A phenylalanine at the start of a loop is the landmark of this site on RuvA, a subunit of the Holliday junction branch migration complex, here from Thermotogota. Beside it, a set of strands presents further aromatic and methionine side chains to a 63-residue minibinder.

Target sequence: MLEGLEGVVKKINGNYVLIKAGFFTFGLNCPLSTVEKLKVGERCDFLTYMSFPQDKAPELFGFLTDEEFEVFSALIRVNKIGPKLALKILSGTTPGNLKALIASRNLEGLSHLPGLGKKTAERLVAEIGHLFETGIESGTLVPDDPRIEDAINALTSLGFDRRITIKTVSKVLKELPHIETGELIKEALKKIR

Starting binder: SKEASLEMLDAAFAKLFGATLSLYNKLKKSGEASESDLEILKSFMRQMYHAYLERREKIENAN

All structures here are computational predictions, and each outcome is calculated from the modelled interface rather than measured.

That phenylalanine is the target's F52, and the binder's first helix meets it with L9, F13 and L16. The second helix lies across the target's F24, F26 and M50. Each mutant is compared with the current lead, which to begin with is the starting binder.

The first replacement is F44Y, in the second helix, where the binder's phenylalanine rests against target F26 and M50. It is predicted to be strongly deleterious. The model cannot place the mutant with confidence, so there are no new contacts to read. Plausibly, this nonpolar patch offers the added hydroxyl neither room nor a partner.

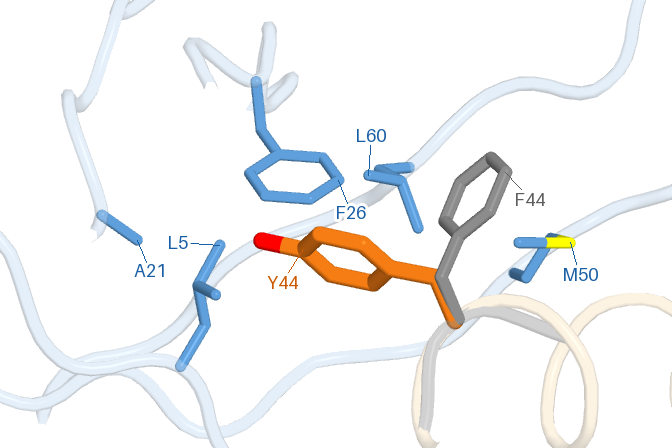
F44Y laid onto the starting pose, with the old side chain in gray, the new one in orange, and target residues including F26, M50 and L60 in blue. In every panel, a dashed line is a polar contact in that particular model; only those that persist from model to model count as bonds in the text.

F44T exchanges the same ring on target F26 and M50 for a small, branched side chain. Predicted affinity is lower, and again no reliable bound arrangement emerges. Threonine probably covers too little of the patch. Taken with tyrosine, it suggests that the position needs both bulk and a nonpolar surface, and F44 stays.

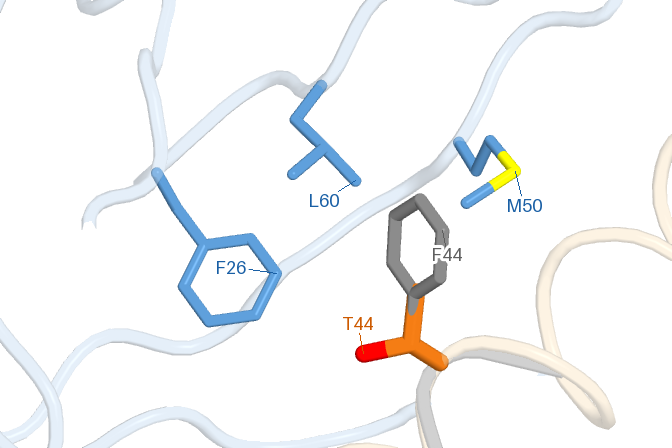
F44T laid onto the starting pose, beside target F26, M50 and L60.

One turn along the helix, Q47 lies against target E3 and M50 and hydrogen-bonds to T48. The replacement Q47M is predicted to be beneficial, and this mutant becomes the current lead. Methionine gives up the hydrogen bond but touches all the same residues. A flexible nonpolar chain may suit the neighbourhood of target M50 better than an amide, which is costly to remove from water.

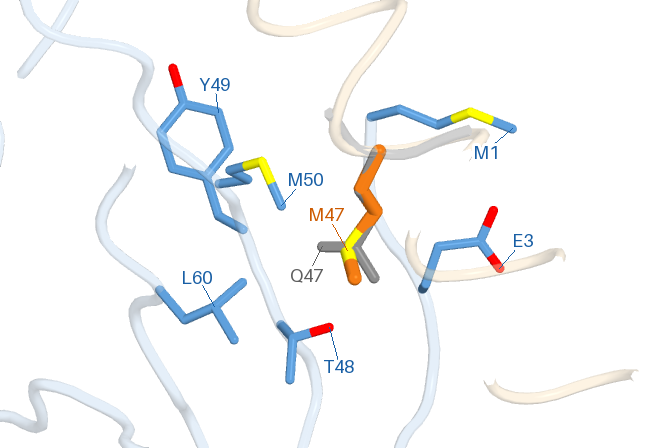
Q47M among target residues including E3, T48, Y49 and M50.

In the first helix of the current lead, L16 touches target P58. The L16Y mutant is more likely to bind, by the model, and tyrosine is carried forward alongside M47. Its ring reaches target F52, K56, A57 and P58, so broader coverage of the loop is the likely reason. Elsewhere, binder M8 and M48 gain contact with target D55 and P58 respectively, while binder A33 and I59 part from target F23 and Q54.

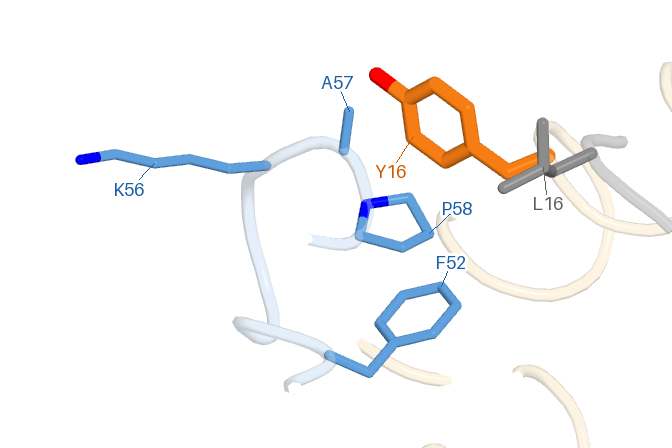
L16Y with target F52, K56, A57 and P58.

M8K puts a positive charge where methionine leans on the target's acidic D55. The effect is predicted to be neutral, so M8 remains. Lysine also rests against D55, but no salt bridge appears. Bringing opposite charges together does not guarantee a gain, since water competes for both.

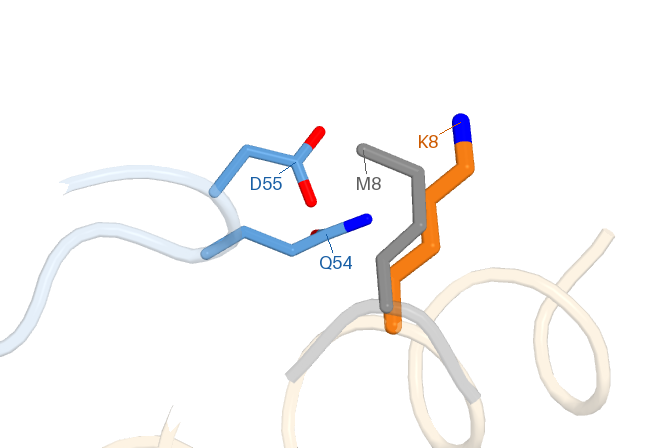
M8K beside target Q54 and D55.

The next replacement, D37L, changes an aspartate in the second helix that both touches target F23 and hydrogen-bonds to its backbone. Predicted affinity is far lower, and D37 is retained. The mutant's position on the target is too uncertain to interpret. Leucine might seem a good neighbour for a phenylalanine, but its side chain cannot accept a hydrogen bond, and that bond probably anchors this end of the helix.

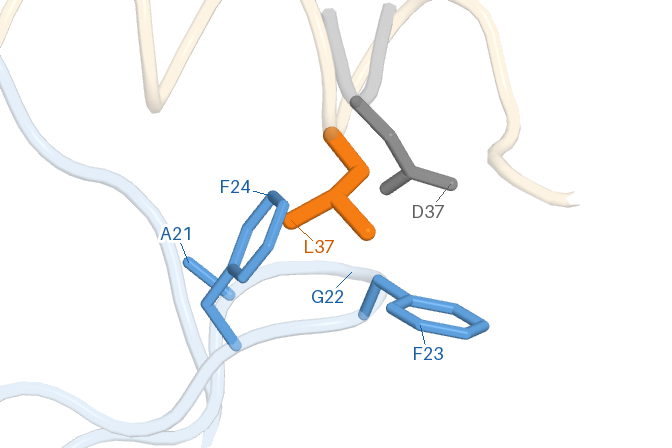
D37L laid onto the current lead's pose, near target A21, G22, F23 and F24.

Back in the first helix, A12 touches only target F52. A12N is expected to help, and it joins M47 and Y16 in the current lead. Asparagine contacts target F52, Q54 and D55 and hydrogen-bonds to the backbone of P53 and K56, although binder M48 loses touch with target P58. Loops often leave backbone groups unpaired, and a short amide, both donor and acceptor, appears well placed to satisfy them here.

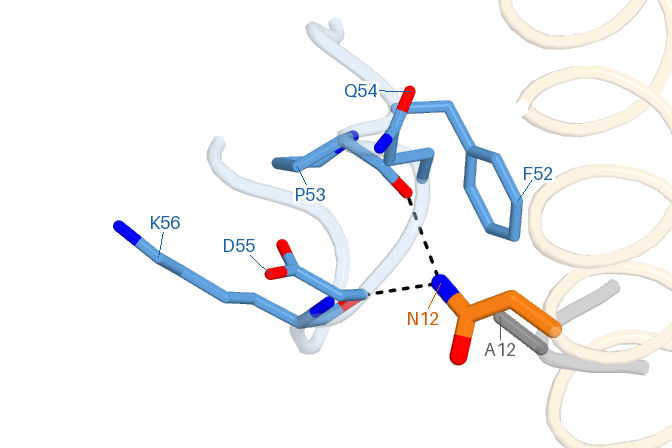
A12N with the target loop from F52 to K56.

S5K lengthens a serine that only grazes target Q54. Predicted affinity is essentially unchanged, and the serine stays. Lysine makes fuller contact with Q54, but holding a flexible chain still at the rim of an interface may cost about as much as it earns.

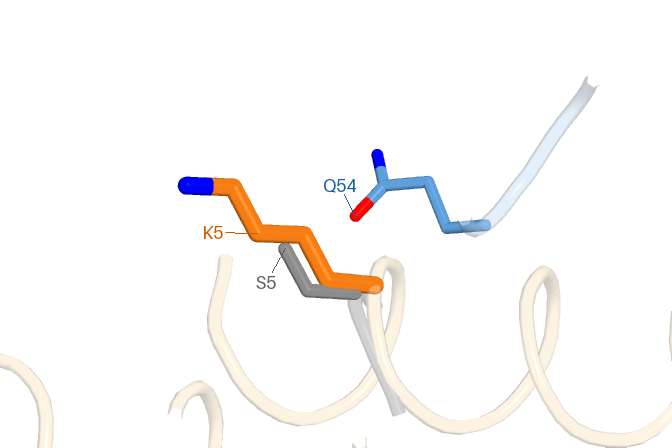
S5K next to target Q54.

N12F puts an aromatic ring in place of the asparagine that touches target F52, Q54 and D55 and bonds to the loop backbone. By the model, this mutant is less likely to bind, so N12 is kept. Phenylalanine lies against target F52, D55 and K56 without the hydrogen bonds. Binder Y16 also loses target K56, while binder I59 regains target Q54. Added bulk seems a poor substitute for pairing with the backbone.

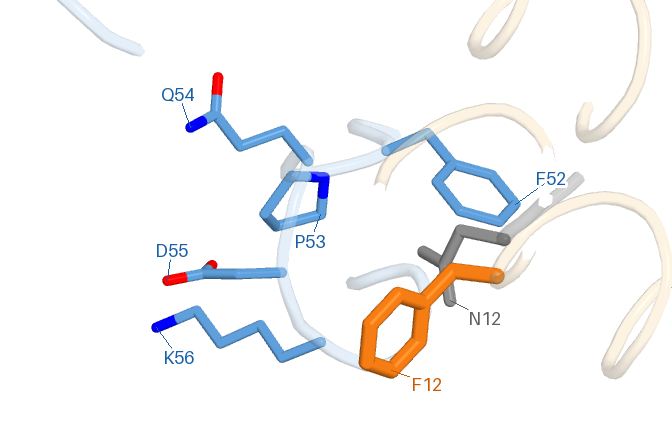
N12F with target F52, P53, Q54, D55 and K56.

In the loop between the binder's helices, E32 brushes target F23. Reversing its charge with E32K is predicted to be neutral, and the current lead stands. Lysine makes equally faint contact, which suggests that the position is too peripheral for its charge to matter.

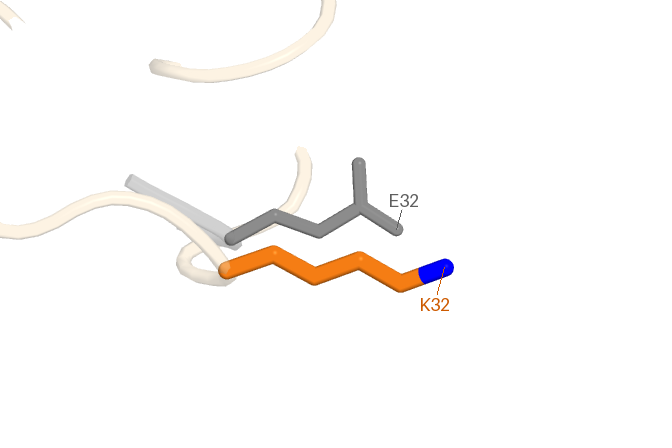
E32K, with no target residue close enough to be drawn.

N12E offers a longer, acidic side chain in place of the amide bonded to the backbone of target P53 and K56. It is expected to hurt and is not adopted. Glutamate touches only target F52 and loses the hydrogen bonds, though binder M48 recovers its contact with target P58. Polarity alone is apparently not enough: a carboxylate cannot donate to a backbone carbonyl, and nearby target D55 may repel it.

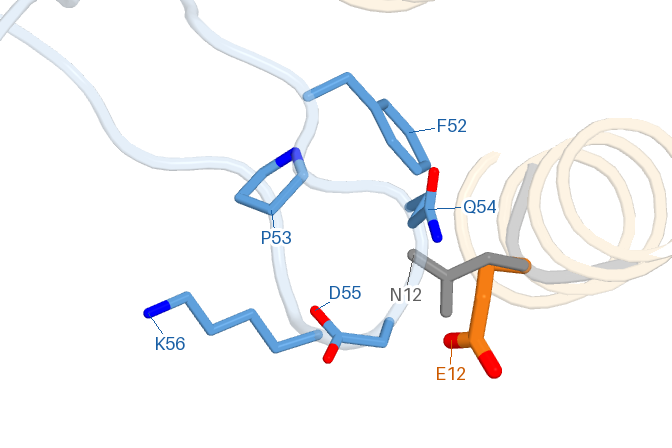
N12E alongside target residues F52 through K56.

In the second helix, R46 forms a salt bridge with target E3. With R46H, predicted affinity holds about level, and arginine remains in the current lead. Histidine loses the bridge and settles against target M1. Either the new contact offsets the loss, or the bridge contributes little in the first place.

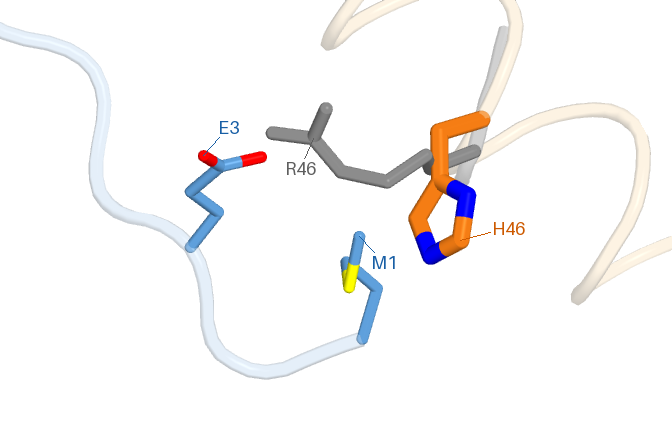
R46H with target M1 and E3.

Farther along, R55M replaces an arginine that hydrogen-bonds to target S51 and to the backbone of F52. The mutant is about as likely to bind, by the model, and is not carried forward. Methionine only skims target F52 and P53. The contacts do not explain why losing these bonds costs so little.

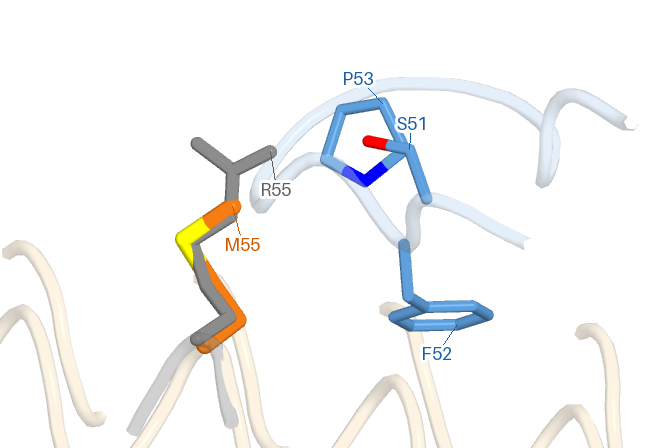
R55M near target S51, F52 and P53.

Binder S43 hydrogen-bonds to target E3, and S43D turns it into an acid. The replacement is predicted to be neutral, leaving the current lead as it is. Aspartate puts its negative charge close to that of E3. Water may screen the repulsion, or the side chains may have room to adjust.

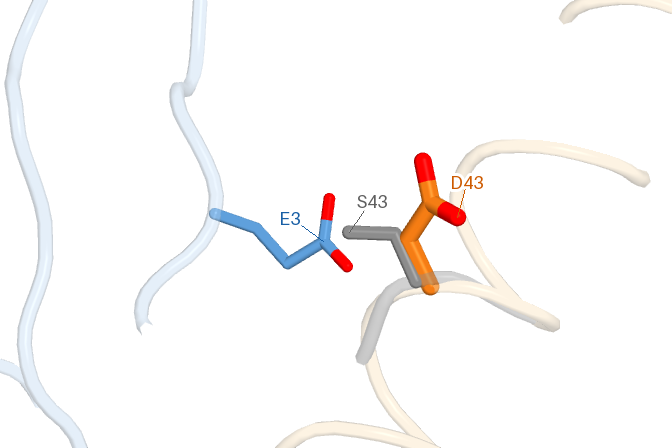
S43D beside target E3.

S5A removes the hydroxyl from the serine at the fringe of target Q54. It is expected to make no real difference, so S5 stays. Alanine is in similarly marginal contact, and together with the lysine mutant this implies that little depends on position 5.

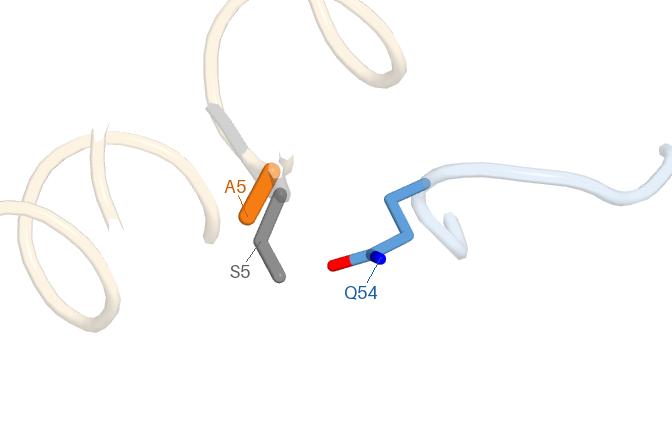
S5A next to target Q54.

S43N substitutes an amide for the hydroxyl bonded to target E3. Predicted affinity is much the same, and serine is retained. Asparagine finds no lasting contact with the target. Since neither it nor aspartate carries a clear penalty, the serine's hydrogen bond looks dispensable.

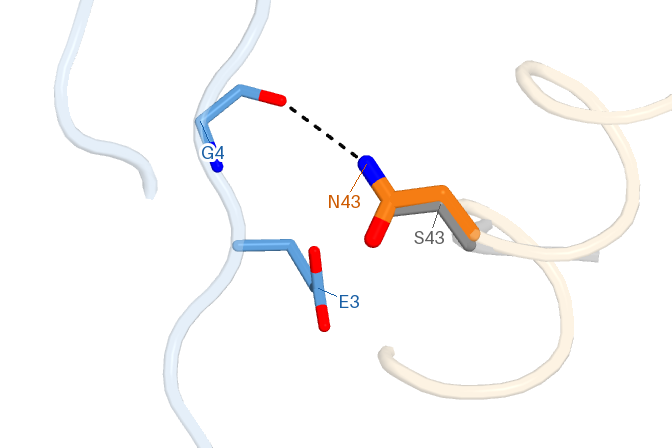
S43N with target E3 and G4.

Y16F takes the hydroxyl off the ring that covers target F52, K56, A57 and P58. This replacement is predicted to be neutral, and the current lead keeps tyrosine. Phenylalanine preserves all those contacts, so the advantage over leucine probably comes from the aromatic ring itself.

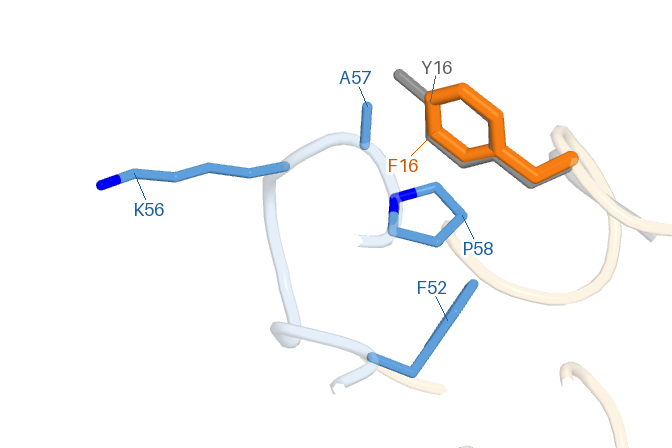
Y16F against target F52, K56, A57 and P58.

The best design of the series combines A12N, L16Y and Q47M. Its predicted affinity is far higher than that of the starting binder, and its interface is modelled with confidence.

Final binder: SKEASLEMLDANFAKYFGATLSLYNKLKKSGEASESDLEILKSFMRMMYHAYLERREKIENAN

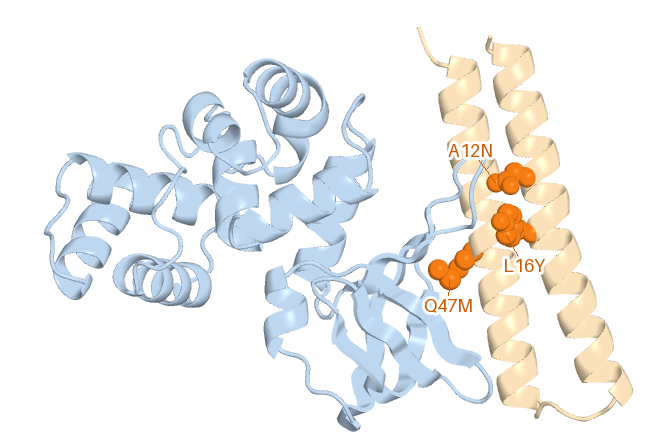
The whole final complex, with the target in pale blue, the binder in pale orange, and the side chains that differ from the start as orange spheres.

Against this target, the predictions favor nonpolar side chains over the strands and short polar ones that pair with loop backbone. In the binder's second helix, that means phenylalanine at 44 on target F26 and M50, methionine at 47 beside it, and aspartate at 37 for the backbone of target F23. In the first helix, it means asparagine at 12 for the backbone of target P53 and K56, and an aromatic ring at 16, either tyrosine or phenylalanine, spanning target F52 and P58.

Binder positions 5, 8, 32, 43, 46 and 55 tolerate the single replacements tried, even where a salt bridge or hydrogen bond is lost. The choices to avoid, by the model, are tyrosine or threonine at 44, leucine at 37, and a bulky aromatic or a long acidic side chain at 12.